# Varying a minibinder against a nucleotidyltransferase domain protein

The target was a polymerase beta nucleotidyltransferase domain-containing protein from Gammaproteobacteria.

Target sequence: MTLTGLACYDFVSQLAALPFVEAIWLFGSRARGDHRERSDIDLAIECPSASEAQWQQVLAIVDEADTLLPIDCVRLDEESPQSPLYQAILRDRVPLYRRMTP

Starting minibinder sequence: MKNRSDAELLKKVTTKQFELHLKDYEISIRNLKKEFDSLARKIKKAGGKKKRDYKFRKKYTKQRISRQSRRFIRVTKAFKRFLKLKKANKQ

Structure prediction before any mutation:
Amino acid sequence: MTLTGLACYDFVSQLAALPFVEAIWLFGSRARGDHRERSDIDLAIECPSASEAQWQQVLAIVDEADTLLPIDCVRLDEESPQSPLYQAILRDRVPLYRRMTP
Amino acid sequence: MKNRSDAELLKKVTTKQFELHLKDYEISIRNLKKEFDSLARKIKKAGGKKKRDYKFRKKYTKQRISRQSRRFIRVTKAFKRFLKLKKANKQ
């Protein structure tokens, strides 16, 4: 239910429509289920082939999102595997979108 | 089940709920700035892997401050429109 509700936001669909976005993960308190109603939406995005300009498209969609909630947006493919943030994301993440590979 | 537009979102939200969202942004940005300053101090004292980890966290915290600040500006402008719509709908 909660994951389906987040996936129904226009900004999530807009991000998924970008051809260079390979996956969108929810992480943080909403992924763990211990969030409050006004908690941030924490997103980790895999876009390993994205240019800087393409990443700015992602950020623009997030900045214009149709919610009052704060949104955090991490580029997962550029996060060091050794960072505590990367490890926390891998531990907690749940999928909102994955590009199908033929 | 989705917010379709600013106008539809504004119809569904009370003044109190809107103000709580704005307050949440202010508190979040303040706490992120404190965390940024704390990480800067920890970097000066740290070495090796801990210093690299603090630098990663500081970079991430700075990006969050920037994004939350831009969204706060957008939500503040939406609040001003919300107040105008509420006034126009009182008849």

All structures and binding effects described here were predicted by computer, not measured at the bench.

## Helices 2 and 3 against the target

The first trial made D24Y/R74K in the starting design, the initial parent (the best design so far). This binder was predicted to engage the target far less tightly than the parent. Binder D24, in helix 2, had formed a salt bridge with target R38, and binder R74, in helix 3, with target E64. The variant could not be placed reliably on the target. Tyrosine removes a charge and lysine shortens the reach of one, so either could have been responsible.

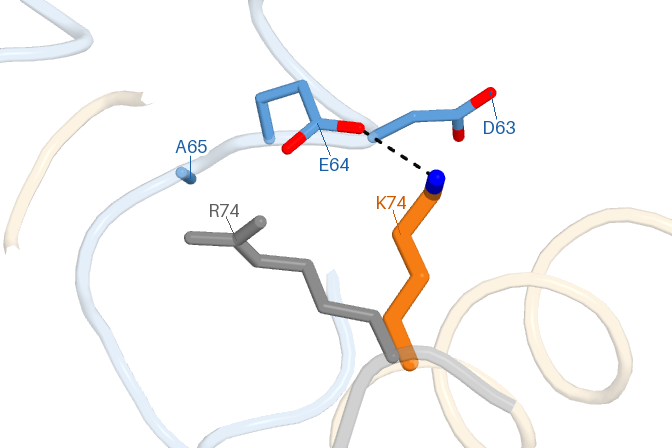
R74K near target D63, E64 and A65, with the old side chain in gray, the new one in orange and target residues in blue. Only one of the repeated predictions is pictured each time, with dashes for its possible hydrogen bonds; the discussion ignores those that don't recur across predictions.

The binder bearing R52L/R67Q, both in helix 3, outperformed the parent in the predictions and replaced it. Position 52 made no lasting contact either way. Binder R67 had rested against target L59 and V62, whereas Q67 lay against target C73 and hydrogen-bonded to its backbone. An amide suits the exposed edge of a strand, making Q67 the likelier contributor, though neither change was tested alone.

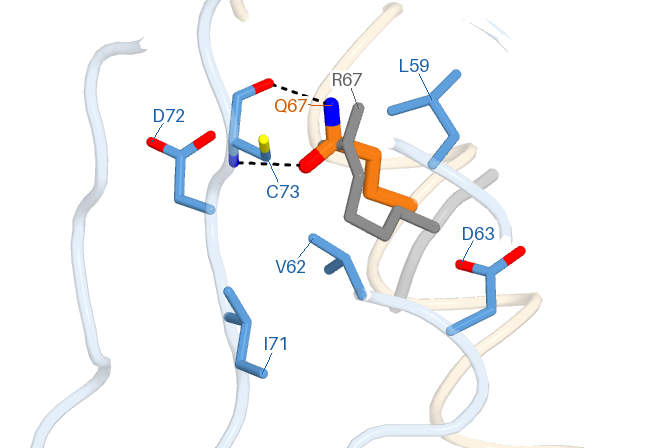
R67Q among target L59, V62 and the strand from I71 to C73.

With R71A/R74I, also in helix 3, predicted engagement fell far below the parent's. Binder R71 had hydrogen-bonded to the backbone of target V62, D63, A65, T67 and L69, while R74 paired with target E64. Alanine and isoleucine side chains can do neither job, which may explain why no dependable binding arrangement emerged.

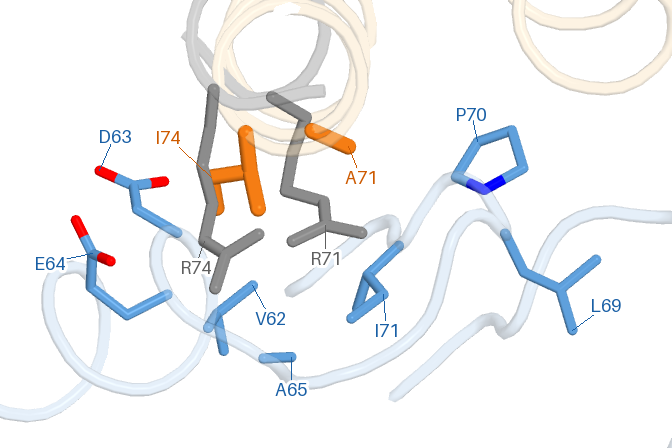
R71A/R74I superimposed on the parent's pose, near target V62, D63, E64, A65 and L69.

Our model suggested that D53E/R64L, in helix 3, greatly hindered recognition of the target. Binder D53 had only grazed target P84, and E53 held no contact. Binder R64 had formed salt bridges with target D40 and D72, while L64 merely leaned on D72. Leaving those acids without their positive partner seemed the likelier cost.

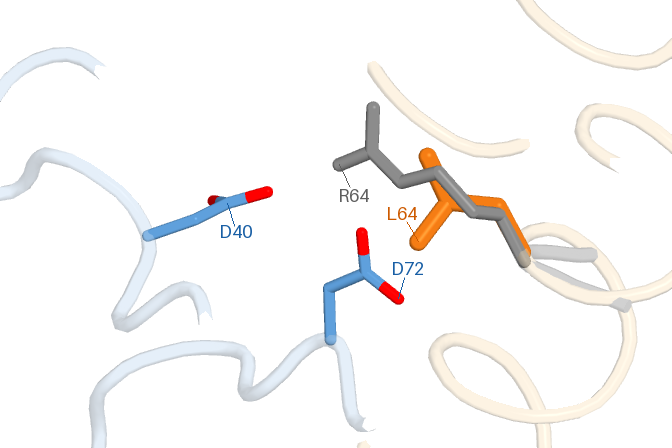
R64L beside target D40 and D72.

The binder bearing H21Q/F56Q was predicted to hold the target far less tightly than the parent. In helix 2, H21 had sat against target R38 and L68, and in helix 3, F56 had covered target S80 and S83. The variant's position was too uncertain to read contacts from. Replacing flat rings with flexible amides may have weakened either patch, or both.

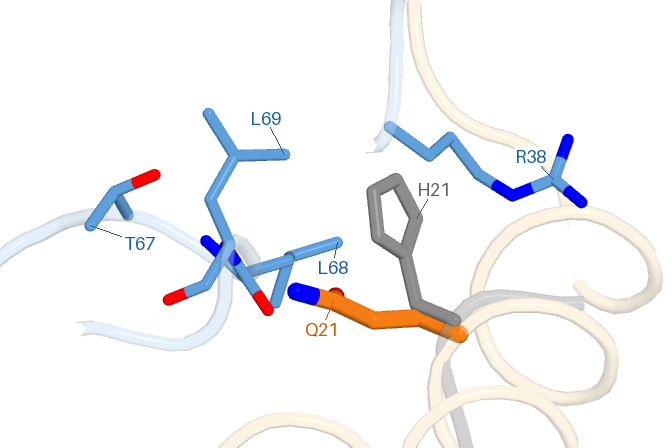
H21Q superimposed on the parent's pose, near target R38, T67, L68 and L69.

## The target's L68 loop and the adjoining strand

The binder bearing V13F, in the loop after helix 1, was computed to outperform the parent and was carried forward. Both side chains touched target L68, but the larger ring probably covered that leucine better. Elsewhere, binder K12 gained a salt bridge with target D66, binder H21 reached target L69, and binder Q63 hydrogen-bonded to the backbone of target C73. Binder R64 gave up its salt bridge with target D72.

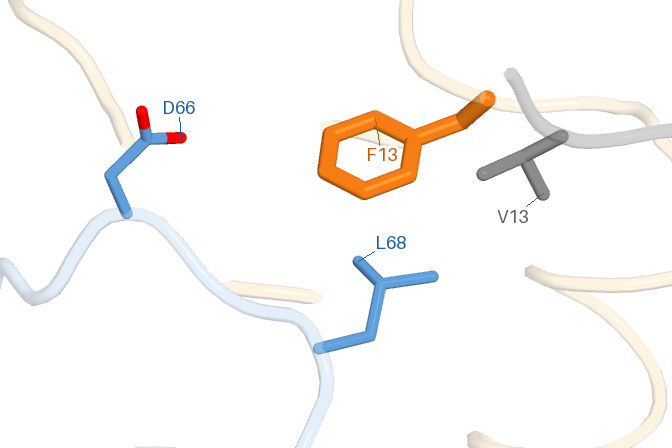
V13F beside target D66 and L68.

Y60H, in helix 3, left predicted engagement comparable to the parent's and was not kept. Histidine preserved the tyrosine's hydrogen bond to target D72 and its contact with target L85, although it no longer nestled against D72. A smaller polar ring apparently sufficed.

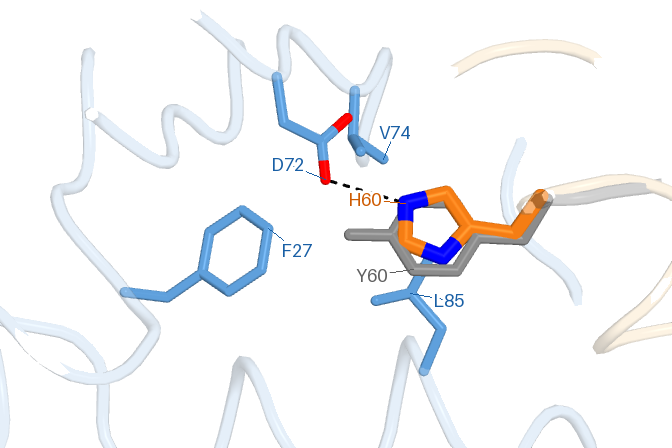
Y60H among target F27, D72, V74 and L85.

Our model suggested that R71M hindered recognition. Methionine lay against target P70 and I71 but could not replace the arginine's hydrogen bonds to the backbone of target D63, A65, T67 and L69. Binder R74 also lost its salt bridge with target E64, and binder Q63 its bond to target C73. This single change implied that the loop prefers hydrogen-bond donors for its carbonyls to an oily neighbor.

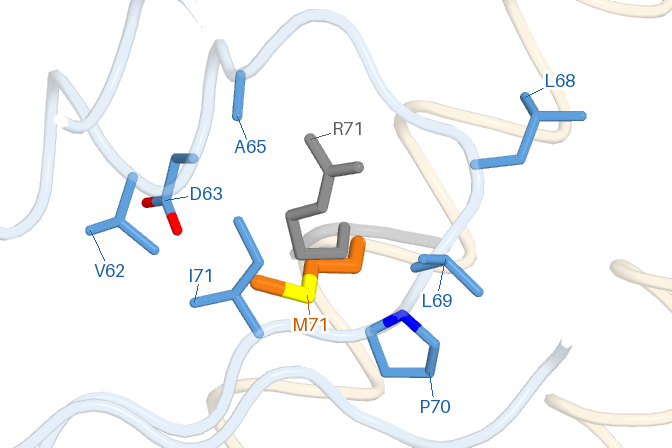
R71M near target D63, A65, L69, P70 and I71.

The binder bearing R4K, in the N-terminal loop, was predicted to engage the target about as tightly as the parent, which stayed in place. Lysine kept the salt bridge with target D66 without the arginine's close packing. Binder L20 and R64 also stopped resting on target R38 and D72, respectively, at no evident cost.

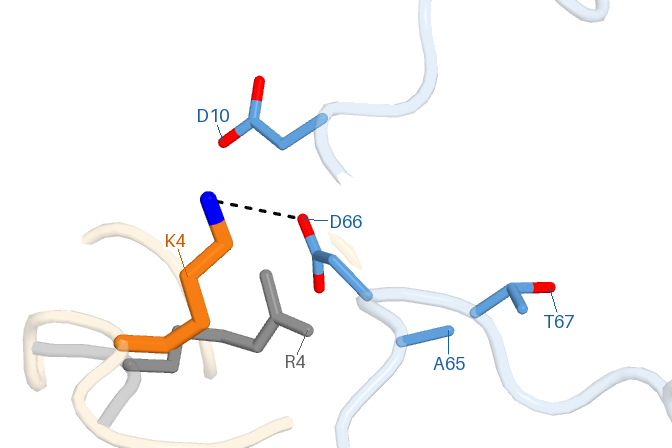
R4K near target D10, A65, D66 and T67.

The binder bearing F18W/R64N underperformed the parent in the predictions. In helix 2, W18 met target L68 as F18 had. Binder N64 lost the arginine's salt bridge with target D40 and only brushed D72, and binder Q68 lost its hydrogen bond to D40. As with R64L, the missing charge was a plausible cause, though the bulkier tryptophan could have contributed.

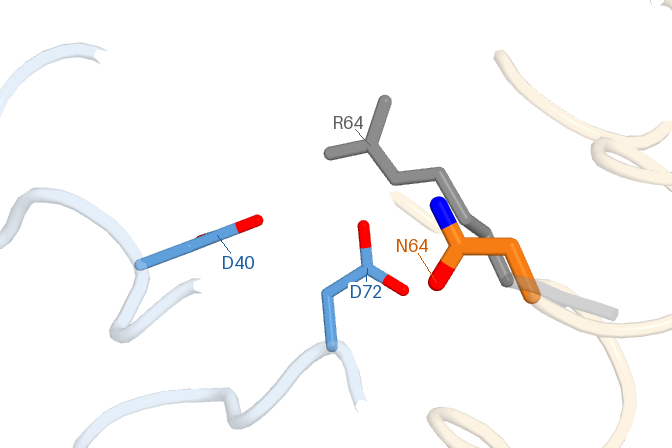
R64N beside target D40 and D72.

## The rim of the interface

With R4L/R57D, predicted engagement improved, and this variant became the parent. Binder L4 gave up the salt bridge with target D66 and scarcely reached that residue. In helix 3, D57 skimmed target P84 where R57 had made no stable contact, and binder D53 settled against the same proline. These contacts did not readily explain the gain, and neither change was isolated.

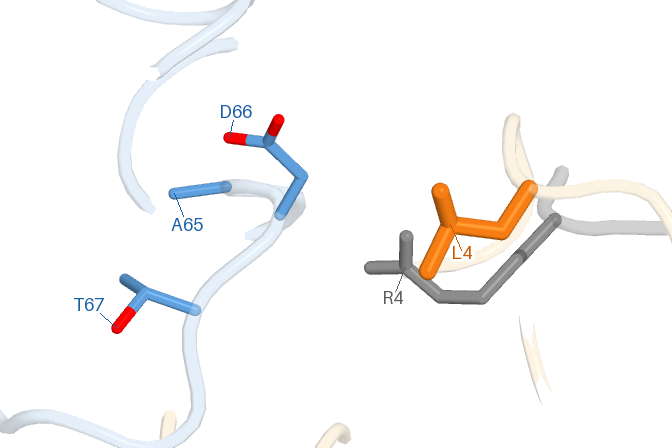
R4L near target A65, D66 and T67.

Our model suggested that T15V, in helix 2, had little effect on recognition, so the parent stood. Neither threonine nor the similarly sized valine made a persistent contact with the target, consistent with a position outside the interface.

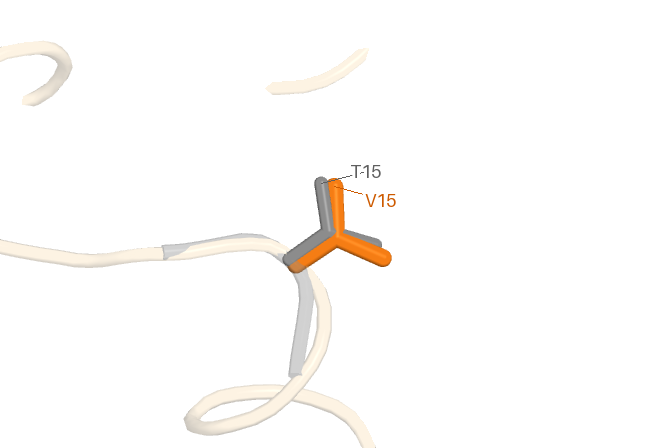
T15V, with no target residue near enough to draw.

The binder bearing K2S, in the N-terminal loop, was expected to bind about as tightly as the parent and was set aside. Serine traded the lysine's packing against target E64 for a side-chain hydrogen bond. The binder's backbone bonded to E64 in both cases, perhaps making the side chain secondary.

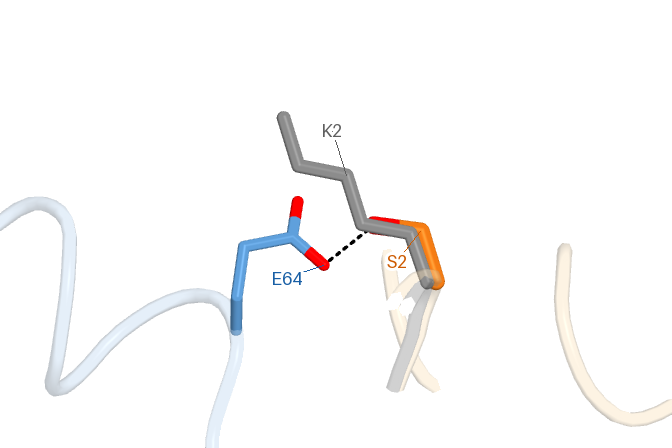
K2S beside target E64.

The binder bearing D53S/Q63D, both in helix 3, performed like the parent in the predictions and was not adopted. Binder S53 made only glancing contact with target P84, and the new aspartate at binder position 63 lost the glutamine's bond to the backbone of target C73. Both original contacts appeared dispensable, possibly because binder Q67 also held C73.

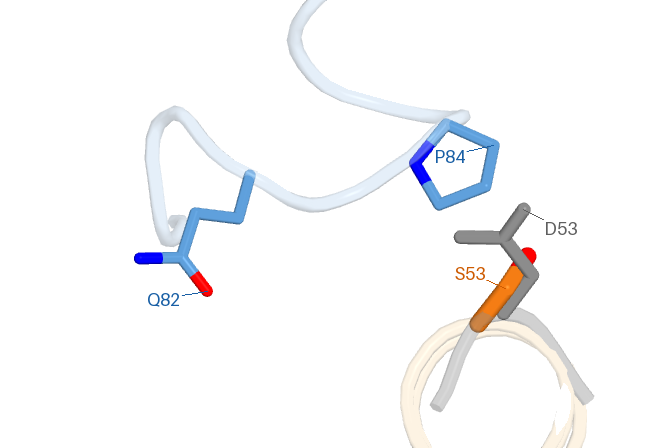
D53S near target Q82 and P84.

Predicted engagement with F56Y was comparable to the parent's, and phenylalanine stayed. Both rings lay across target S80, Q82, S83 and P84, and tyrosine added a hydrogen bond to S80. Such a bond may gain little, since it replaces bonds to water.

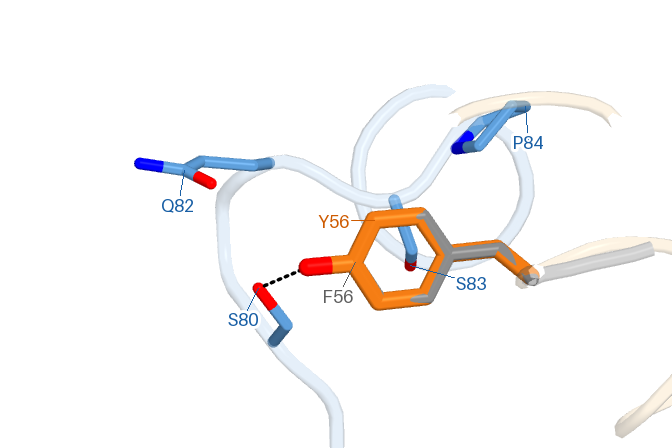
F56Y against target S80, Q82, S83 and P84.

Our model suggested that R70E, in helix 3, left recognition about the same, and the parent was retained. A salt bridge with target D63 gave way to a close approach of like charges. That would usually be unfavorable, and the contacts did not explain why it was tolerated.

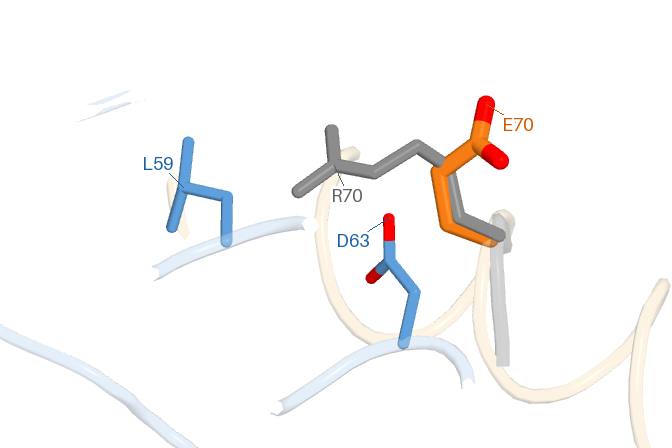
R70E near target L59 and D63.

The binder bearing D57E was predicted to engage the target about as tightly as the parent and was not carried forward. The longer side chain kept the negative charge but lost the faint contact with target P84, suggesting that this contact mattered little.

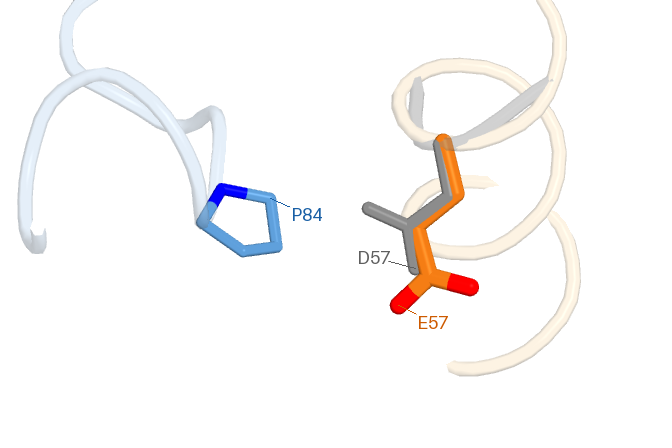
D57E near target P84.

## The center of the interface

The binder bearing H21K/R71Y underperformed the parent by a wide margin in the predictions. Binder K21 still met target L68 and L69, and bonded to the backbone of target R38 instead of resting against that residue. Binder Y71 hydrogen-bonded to target D63 and touched L69 and P70, but the arginine's backbone network was gone. Binder Y25 also lost its bond to target L69. The result echoed the other replacements of R71, although K21 may have added to the loss.

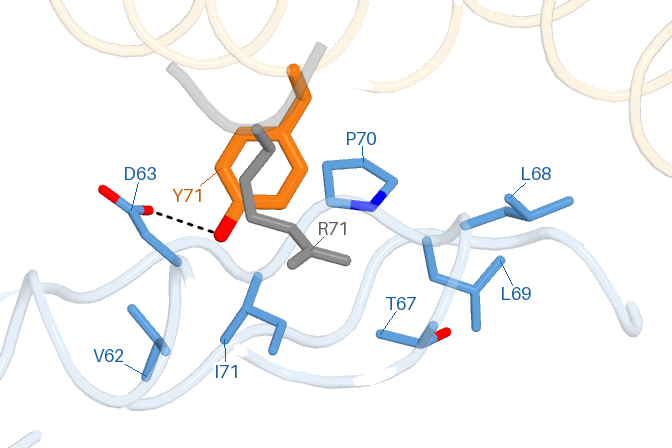
R71Y among target D63, T67, L69 and P70.

H21F/Y60K reduced predicted engagement relative to the parent. Binder F21 kept the histidine's contacts with target R38, L68 and L69. Binder K60 formed a salt bridge with target E79, abandoning the tyrosine's partners D72 and L85, while binder D53 and F56 lost packing along the target's S80 to P84 stretch. Since histidine had been tolerated at position 60, losing the ring there was a reasonable but unproven explanation.

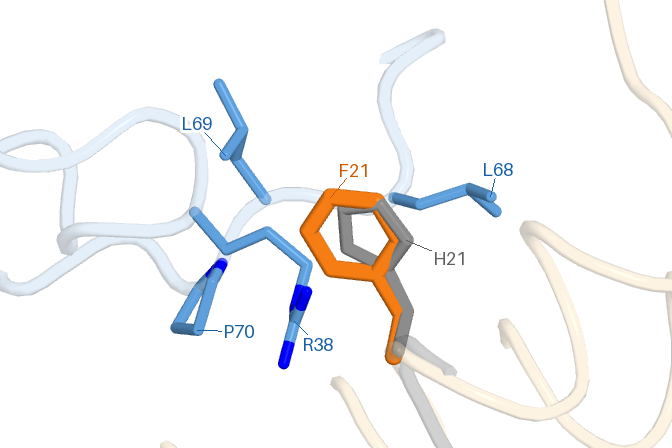
H21F among target R38, L68, L69 and P70.

## The interface as a whole

The best design overall carried R4L/V13F/R52L/R57D/R67Q. It ranked far above the start in the predictions, and its interface was modelled with confidence.

Final sequence: MKNLSDAELLKKFTTKQFELHLKDYEISIRNLKKEFDSLARKIKKAGGKKKLDYKFDKKYTKQRISQQSRRFIRVTKAFKRFLKLKKANKQ

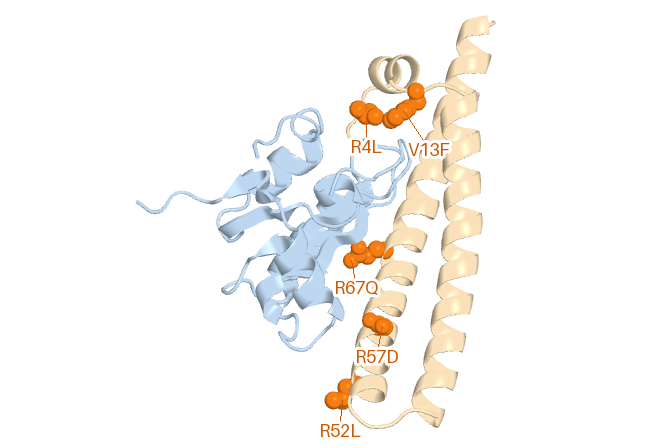
The whole final complex, with the target in pale blue, the binder in pale orange and side chains that differ from the start as orange spheres.

Against this target, the predictions favor a binder that surrounds L68 and hydrogen-bonds to the nearby backbone. Binder F13, F18, H21, Y25 and V75 enclosed that leucine, and phenylalanine beat valine at position 13. Arginine is favored at binder position 71 to donate bonds to the loop's carbonyls: every variant lacking it fared worse. Binder Y25 also bonded to that loop, while the amide of Q67, introduced in a paired change, reached the backbone of target C73.

The predictions also favor an aromatic ring at binder position 56 and a hydrogen-bonding ring, tyrosine or histidine, at 60. On the less direct evidence of paired changes, they favor keeping binder R64 opposite target D40, binder D24 opposite target R38, and binder R74 opposite target E64.

Binder positions 2, 4, 15, 57, 63 and 70 left room for variation, so not every salt bridge or hydrogen bond needs preserving. The changes to avoid, by these predictions, are replacing R71, removing the charge at position 64, and trading the interface's rings for flexible polar side chains.